# Fitting a nanobody to the FZ domain of Frizzled-9

The site considered here, on the FZ domain of human Frizzled-9, posed a problem of mixed chemistry. Its helices and an adjoining loop presented aromatic and aliphatic side chains alongside acidic ones. Covering nonpolar surface is generally favorable, but taking water away from a carboxylate is costly unless hydrogen bonds replace it, and a binder had to manage both.

Target sequence: RGAAPCQAVEIPMCRGIGYNLTRMPNLLGHTSQGEAAAELAEFAPLVQYGCHSHLRFFLCSLYAPMCTDQVSTPIPACRPMCEQARLRCAPIMEQFNFGWPDSLDCARLPTRNDPHALCMEA

Starting nanobody (VHH): EVQLVESGGGLVQPGGSLRLSCAASGRTDSINLMAWYRQAPGKGRELVAGIFRYVFKNYADSVKGRFTISRDNAKNTLYLQMNSLRPEDTAVYYCAALVNTEVLFKKIEEEDMDYWGQGTLVTVSS

Structure prediction before any mutation:
């Protein structure tokens, strides 16, 4: 449901990631950037830790998905990007007693070879 | 100041289910992490599951796959759905809350919790 027009990326973590337009709702169900930003902020310590160089881009691709007037739906990260983030970051999260978040289940994301779904690579 | 009140404990047969609730009141907008701990007779208190406001949660290995922690931020209520209960799950279950936290790079420790409830007894018995 990409009925809303593109809007400028306003989420602080997601400035300078390679695109400047986004659209709500995102694939996580947030209806505003404010709602998405509040949830995304919980990842700030993990991003700062630096377990994966593309973690910020991956998270932003879900919380503030790229918007273009040529595609009516949000464009998420491709599944391999999620899998790399999980591979590199889940071990440190487990050391602090946290599992990989349910909301970031990589199985929900398209593979790069899906002819019916656009997705982003880093 | 935060007050936590647990409910939903009781007697249940092995294999059964219970749902615990913990109602939070007071300055609840400052709560970052909520958790369930349990204490069996003659044992120390152990973490069962913890959950942040939005994303991060964890479970003790002994309850993974059987227990589900959840949180309703609008109602300021923490839940623990306990399925496939075993006699080893018999304990007093406590709700705990942590206000100020650097939790992602710090293990959740019992001594870090700012507020505790009074506990609710769960007995799993044949």
């Amino acid at each position: 449901r990409g009925a809303a027009p593109c809007q400028a990326v306003e989420i602080p973590m997601c400035r300078g990631i390679g695109y400047n337009l986004t659209r709500m709702p995102n694939l996580l169900g947030h209806t505003s950037q404010g709602e998405a930003a509040a949830e995304l902020a919980e990842f700030a310590p993990l991003v700062q830790y630096g377990c994966h160089s593309h973690l910020r881009f991956f998270l932003c691709s879900l919380y503030a998905p790229m918007c273009t007037d040529q595609v009516s739906t949000p464009i998420p990260a491709c599944r391999p990007m999620c899998e790399q983030a999980r591979l590199r970051c889940a071990p440190i999260m487990e050391q602090f007693n946290f599992g990989w978040p349910d909301s970031l289940d990589c199985a929900r994301l398209p593979t790069r070879n899906d002819p019916h779904a656009l997705c982003m690579e880093a | 100041e935060v007050q936590l009140v647990e409910s939903g404990g009781g007697l249940v047969q092995p294999g059964g289910s219970l749902r615990l609730s913990c109602a939070a009141s007071g300055r609840t907008d400052s709560i970052n992490l909520m958790a369930w701990y349990r204490q069996a007779p003659g044992k120390g208190r152990e973490l069962v599951a913890g959950i942040f406001r939005y994303v991060f949660k964890n479970y003790a290995d002994s309850v993974k796959g059987r227990f589900t922690i959840s949180r309703d931020n609008a109602k300021n209520t923490l839940y623990l759905q306990m399925n496939s209960l075993r006699p080893e799950d018999t304990a007093v279950y406590y709700c705990a809350a942590l206000v100020n936290t650097e939790v992602l790079f710090k293990k959740i420790e019992e001594e870090d919790m700012d507020y505790w409830g009074q506990g609710t007894l769960v007995t799993v018995s044949s």

All structures and outcomes came from computational prediction, and binding was never measured. Residues were numbered sequentially along each chain, without an antibody numbering scheme.

In the starting model, the binder's CDR2 loop offered backbone hydrogen bonds to target Glu42 and reached across to target Phe98. CDR3 lay against target Pro45, Leu46, Tyr49, Phe96 and Phe98. At each step, a script made one or more replacements in the running best.

## Step 1: K57H

Binder Lys57, in CDR2, formed a salt bridge with target Asp102. Histidine in its place was disfavored by the calculation, so lysine stayed.

His57 only grazed target Asn97, Phe98 and Gly99. The salt bridge disappeared, as did hydrogen bonds from binder Arg53 and Asn58, so the cost may have come from a wider disturbance of the loop.

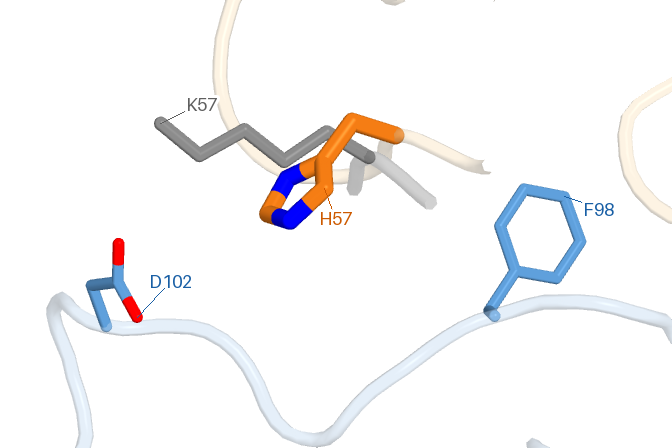
K57H, with the old side chain in gray, the new one in orange, and target Phe98 and Asp102 in blue. Each close-up shows one of several predicted models, with close polar atoms joined by dashes; a bond that most other predictions lack is treated as absent in the text.

## Step 2: F105L

In CDR3, binder Phe105 rested on target Pro45, Leu46, Tyr49 and Phe96. Leucine was predicted to improve binding, and this design became the running best.

Leu105 kept all those partners except Pro45. Elsewhere, binder Asn58 lost its hydrogen bond and binder Ile108 left target Phe98. A smaller, flexible side chain perhaps fitted this nonpolar patch more comfortably than a rigid ring, though the contacts alone did not explain the gain.

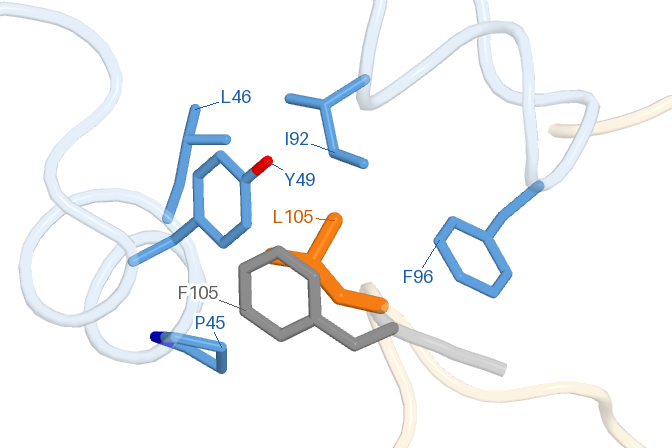
F105L among target Pro45, Leu46, Tyr49, Ile92 and Phe96.

## Step 3: F56I + N58A + L104P + K107R

Binder Phe56 touched target Glu42, Phe43, Met93, Phe98 and Pro101, while binder Asn58 lay against target Asn97 and Phe98. In CDR3, Leu104 covered target Pro45 and Phe98, and Lys107 brushed target Phe96. The combination scored about level with the running best and was not kept.

Ile56 touched fewer residues but gained a backbone hydrogen bond to target Glu42, and Ala58 retained both neighbors. Pro104 made only faint contact, whereas Arg107 hydrogen-bonded to target Gln95 and Asn97. Gains and losses may have canceled.

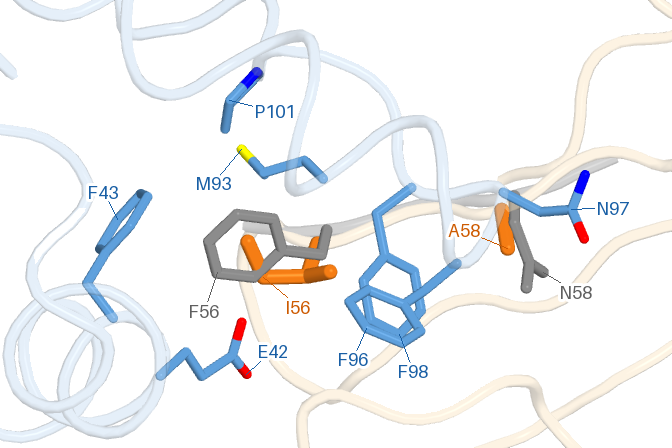
F56I and N58A near target Glu42, Phe43, Met93, Asn97 and Phe98.

## Step 4: N58I

Binder Asn58 still lay against target Asn97 and Phe98, without its original hydrogen bond. Isoleucine came out slightly ahead in the prediction and was carried forward.

Ile58 had the same neighbors, but binder Lys57 gained a backbone-to-backbone hydrogen bond with target Gly99, binder Asp61 bonded to target Asn97, and binder Leu105 reached target Met93. The small benefit may have reflected this resettling around a less polar residue.

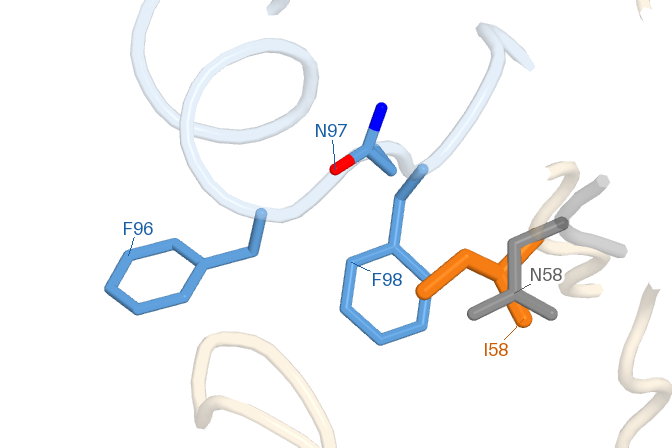
N58I beside target Phe96, Asn97 and Phe98.

## Step 5: I58A

Binder Ile58, in contact with target Asn97 and Phe98, was cut back to alanine. The prediction was essentially unchanged, and isoleucine remained.

Ala58 touched both residues too, and binder Ile108 returned to target Phe98. Bulk at position 58 apparently contributed little.

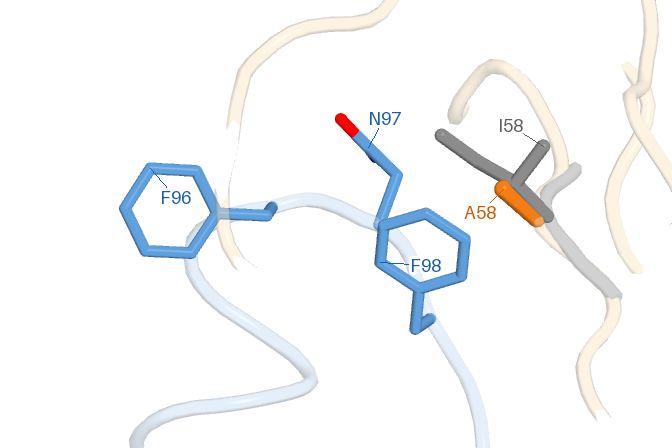
I58A next to target Phe96, Asn97 and Phe98.

## Step 6: F56I

Binder Phe56 spanned target Glu42, Phe43, Met93, Phe98 and Pro101. Isoleucine alone brought neither a predicted gain nor a loss, and was not adopted.

Ile56 lay against target Phe43 and Phe98 and added a backbone hydrogen bond to target Glu42. That polar interaction plausibly compensated for the smaller nonpolar footprint.

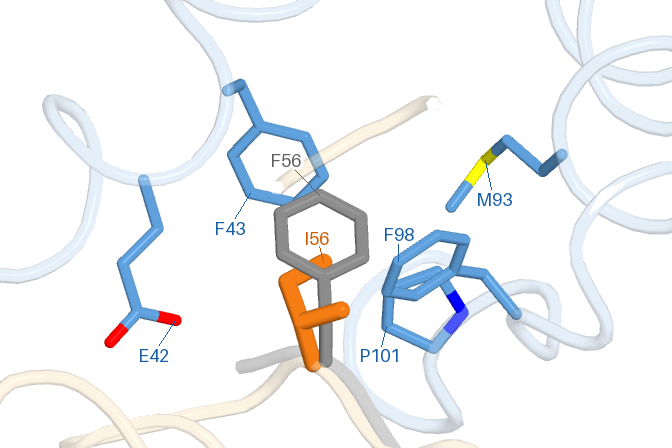
F56I with target Glu42, Phe43, Met93, Phe98 and Pro101.

## Step 7: F52M + I58A + L104V + K106Q

Binder Phe52, Ile58 and Leu104 all bordered target Phe98, and also touched target Glu42, Asn97 and Pro45, respectively. Binder Lys106 skimmed target Phe96 and Phe98. The variant scored on a par with the running best, which was retained.

Met52 kept only the Glu42 contact and Val104 sat loosely, while Ala58 and Gln106 behaved like their predecessors. Binder Ile108 moved onto target Phe98, possibly making up for the packing lost there.

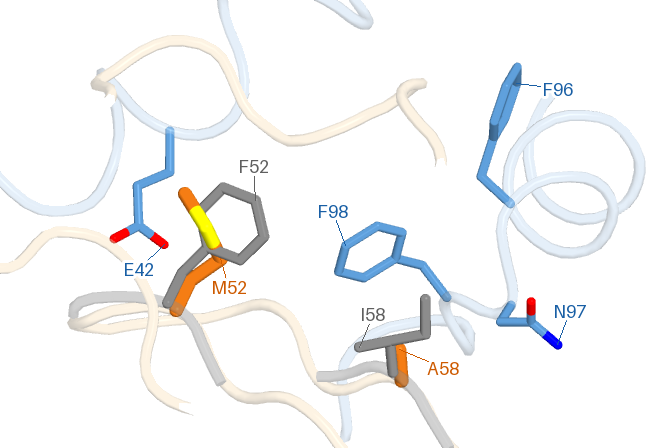
I58A and F52M with target Glu42, Phe96, Asn97 and Phe98.

## Step 8: L104P

Binder Leu104 bridged target Pro45 and Phe98. Proline, now the sole replacement, scored below the running best and was discarded.

Pro104 scarcely reached target Pro45 and left Phe98, while binder Leu105 shifted from target Met93 to Pro45. A new salt bridge from binder Lys64 to target Glu94 did not make up the difference. Proline is short and restricts the backbone, a likely cost that the accompanying replacements in step 3 may have masked.

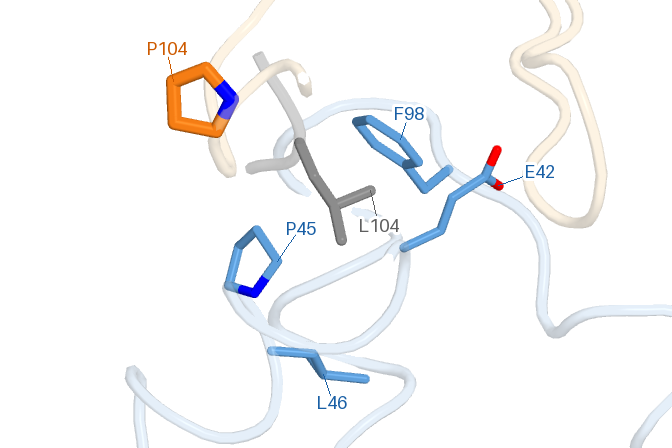
L104P near target Glu42, Pro45, Leu46 and Phe98.

## Step 9: F52Y

Binder Phe52, in CDR2, sat against target Glu42 and Phe98, and tyrosine added a hydroxyl to its ring. The result was a large predicted loss, so phenylalanine stayed.

Tyr52 kept Phe98 but lost Glu42, and the contacts gained in step 4 vanished. There may have been no room for a longer, polar-tipped ring without displacing the binder.

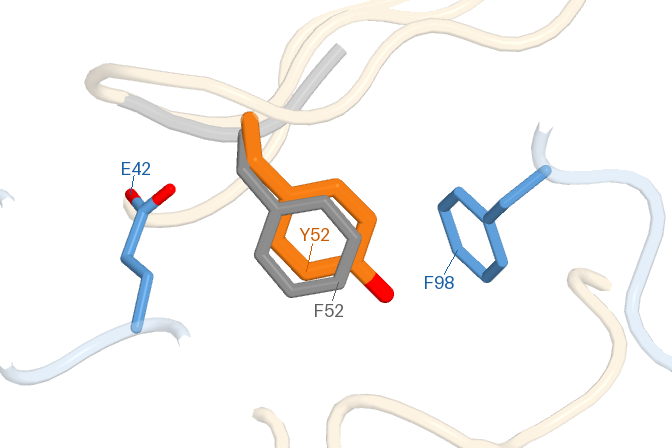
F52Y beside target Glu42 and Phe98.

## Step 10: F52L + I58A + V103T + L104P

Binder Phe52, Ile58 and Leu104 shared target Phe98 and reached target Glu42, Asn97 and Pro45, respectively, while binder Val103 only brushed Phe98. The calculation found little difference, and the running best stood.

Leu52 touched target Glu42, Ala58 kept its neighbors, and Thr103 met target Pro45. This time Pro104 settled against target Met93 and Phe98, suggesting that proline was tolerable when the loop found other packing.

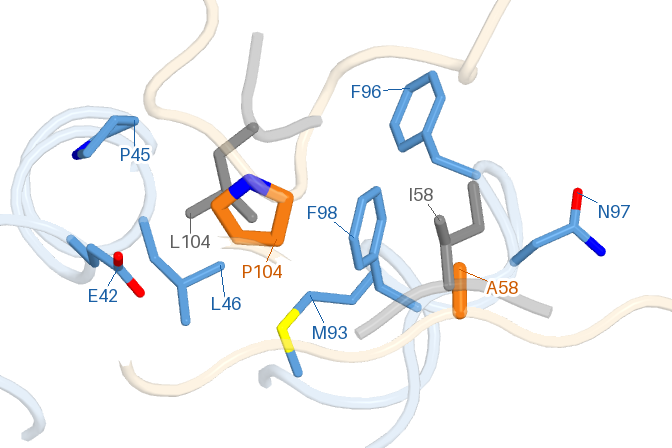
L104P and I58A with target Pro45, Met93, Asn97 and Phe98.

## Step 11: F52N

Binder Phe52, still against target Glu42 and Phe98, was exchanged for small, polar asparagine. This was predicted to impair binding and was dropped.

Asn52 hardly reached target Glu42, and binder Arg53, Tyr54 and Val55 all lost their backbone hydrogen bonds to it. A nonpolar side chain at position 52 probably helped hold the loop around the carboxylate.

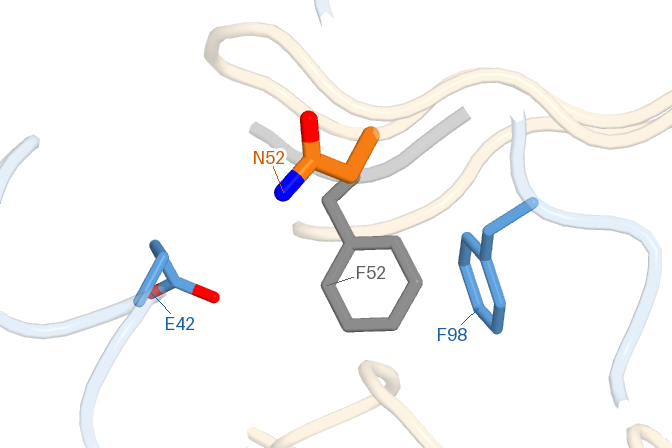
F52N next to target Glu42 and Phe98.

## Step 12: K57T

Binder Lys57 now had both the salt bridge to target Asp102 and a backbone hydrogen bond with target Gly99. Threonine came out about even in the prediction, and lysine was kept.

Thr57 made neither interaction and only skimmed the target loop, but contacts elsewhere held. The salt bridge therefore seemed dispensable, and the disturbance of neighboring residues was the likelier trouble with histidine in step 1.

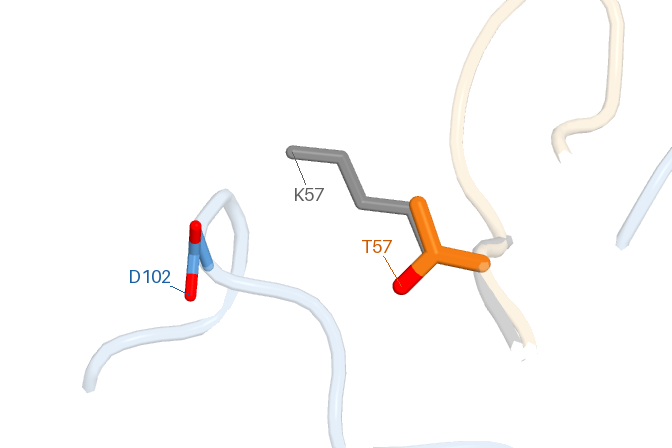
K57T with target Asp102.

## Step 13: L105V

Binder Leu105 nestled among target Leu46, Tyr49, Ile92, Met93 and Phe96. Valine, one carbon smaller, scored far below the running best and was rejected.

Val105 touched target Pro45, Leu46 and Tyr49 but no longer reached Ile92, Met93 or Phe96. Hydrogen bonds to target Asn97 and Gly99 also disappeared. Leucine apparently had the length to span both helices, which valine lacked, without the bulk of phenylalanine.

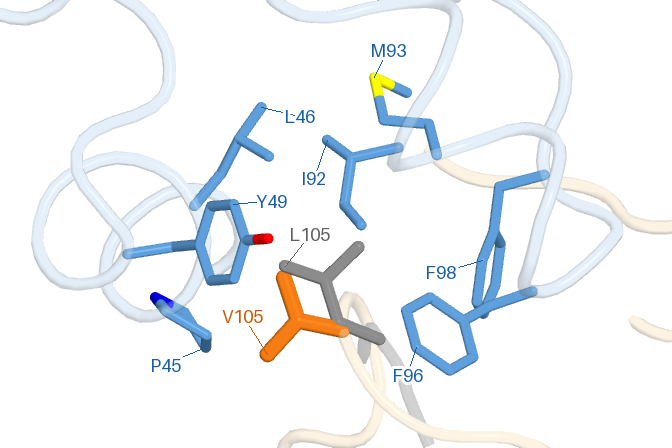
L105V among target Pro45, Leu46, Tyr49, Ile92, Met93 and Phe96.

## Step 14: F52L + F56I + K106Q + K107R

Binder Phe52 and Phe56 both touched target Glu42 and Phe98, with Phe56 extending to target Phe43, Met93 and Pro101. Binder Lys106 and Lys107 grazed target Phe96, and Lys106 also Phe98. The set was slightly favored by the calculation and became the running best.

Leu52 rested on target Glu42, while Ile56 added a backbone hydrogen bond to it and retained Phe43 and Phe98. Gln106 and Arg107 stayed peripheral, and binder Asp61 lost its bond to target Asn97. A better fit around Glu42 was a possible explanation, but F56I alone had been neutral, and no single replacement could be credited.

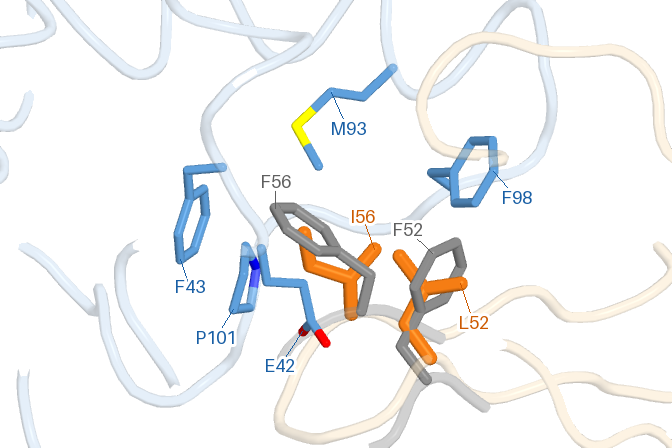
F56I and F52L with target Glu42, Phe43, Met93, Phe98 and Pro101.

## Step 15: V103T

Binder Val103 made only glancing contact with target Phe98. Threonine, similar in shape but polar, left the prediction about the same and was not retained.

Thr103 was equally marginal, so its polarity probably mattered little. A new backbone hydrogen bond between binder Tyr59 and target Asn97 brought no evident advantage.

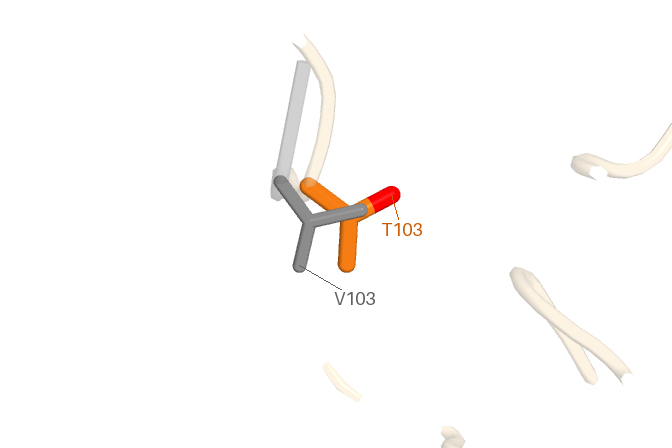
V103T, with no target residue near enough to be drawn.

## Step 16: I58A

In the current running best, binder Ile58 still adjoined target Asn97 and Phe98. Alanine again scored about level, and isoleucine stayed.

Ala58 preserved both contacts, and binder Tyr59 gained backbone hydrogen bonding to target Asn97. As in step 5, a methyl group seemed sufficient here.

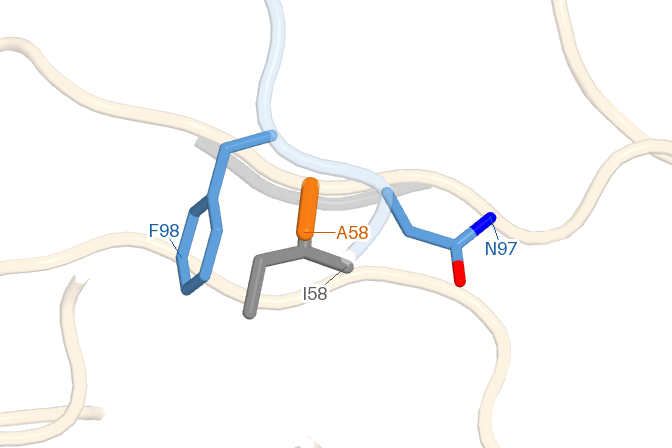
I58A beside target Asn97 and Phe98.

## Step 17: Y54K

Binder Tyr54 lay along target Ala38, Glu39 and Glu42, with its backbone bonded to Glu42. Lysine came out behind in the prediction, so tyrosine remained.

Lys54 kept the backbone bond but lost the packing and formed no salt bridge. Binder Arg53 also lost its hydrogen bond to target Glu42. Despite its acidity, this stretch of helix appeared better served by a broad ring than by a flexible positive side chain.

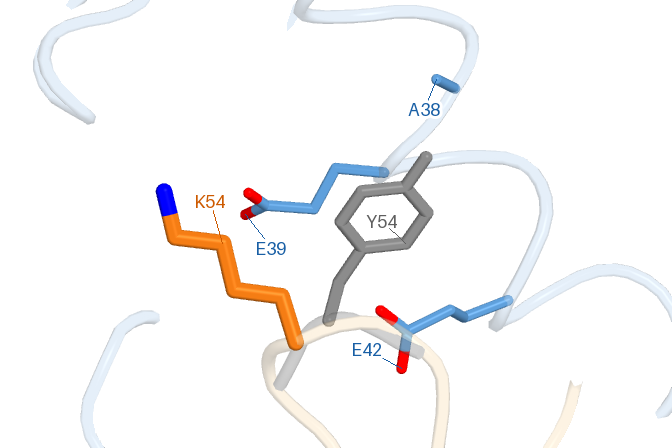
Y54K against target Ala38, Glu39 and Glu42.

## Step 18: I58A + L98I + V103T + L104V

Binder Ile58 touched target Asn97 and Phe98. In CDR3, Leu98 had no persistent target contact, Val103 brushed target Phe98, and Leu104 covered target Pro45 and Phe98. The combination was neutral in the calculation and was not adopted.

Ala58 kept its partners and Ile98 stayed out of the interface. Thr103 met target Pro45, Val104 met target Met93 and Phe98, and binder Leu105 traded target Leu46 and Met93 for Pro45. CDR3 seemed to have found a different but comparable fit.

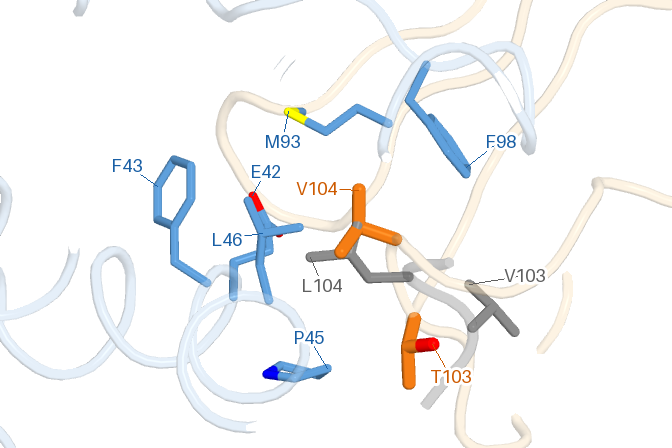
L104V and V103T near target Pro45, Leu46, Met93 and Phe98.

## The resulting design and its lessons

The overall best came from step 14 and scored far above the starting nanobody, with a confidently predicted interface. It carried F52L + F56I + N58I + F105L + K106Q + K107R.

Final sequence: EVQLVESGGGLVQPGGSLRLSCAASGRTDSINLMAWYRQAPGKGRELVAGILRYVIKIYADSVKGRFTISRDNAKNTLYLQMNSLRPEDTAVYYCAALVNTEVLLQRIEEEDMDYWGQGTLVTVSS

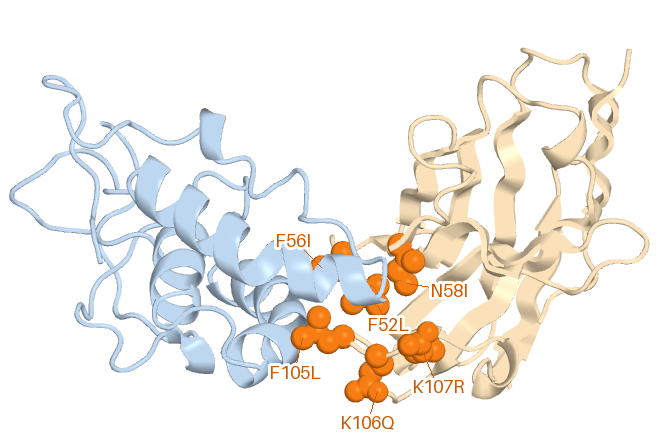
The whole final complex, with the target in pale blue, the binder in pale orange, and side chains that differ from the start as orange spheres.

The predictions favored a CDR2 whose backbone, from binder Arg53 to Ile56, hydrogen-bonded to target Glu42, with Tyr54 and Val55 lying against the same helix. Binder position 52 suited a nonpolar residue: phenylalanine served, as did leucine or methionine within combinations, whereas asparagine and especially tyrosine were disfavored. Position 56 accepted phenylalanine or isoleucine, and position 58 isoleucine or alanine.

In CDR3, the predictions favored leucine at position 105, spanning target Leu46 and Tyr49 on one side and Met93 and Phe96 on the other. Phenylalanine scored below it, and valine far below. Binder Leu104 covered target Pro45 and Phe98, and proline there was tolerated only alongside other replacements.

Charge pairing appeared to offer little. The salt bridge from binder position 57 could be given up with threonine, although histidine was disfavored, and lysine in place of binder Tyr54 brought a predicted loss. Overall, the calculation favored backbone hydrogen bonds around target Glu42 and nonpolar side chains sized to the neighboring hydrophobic surface.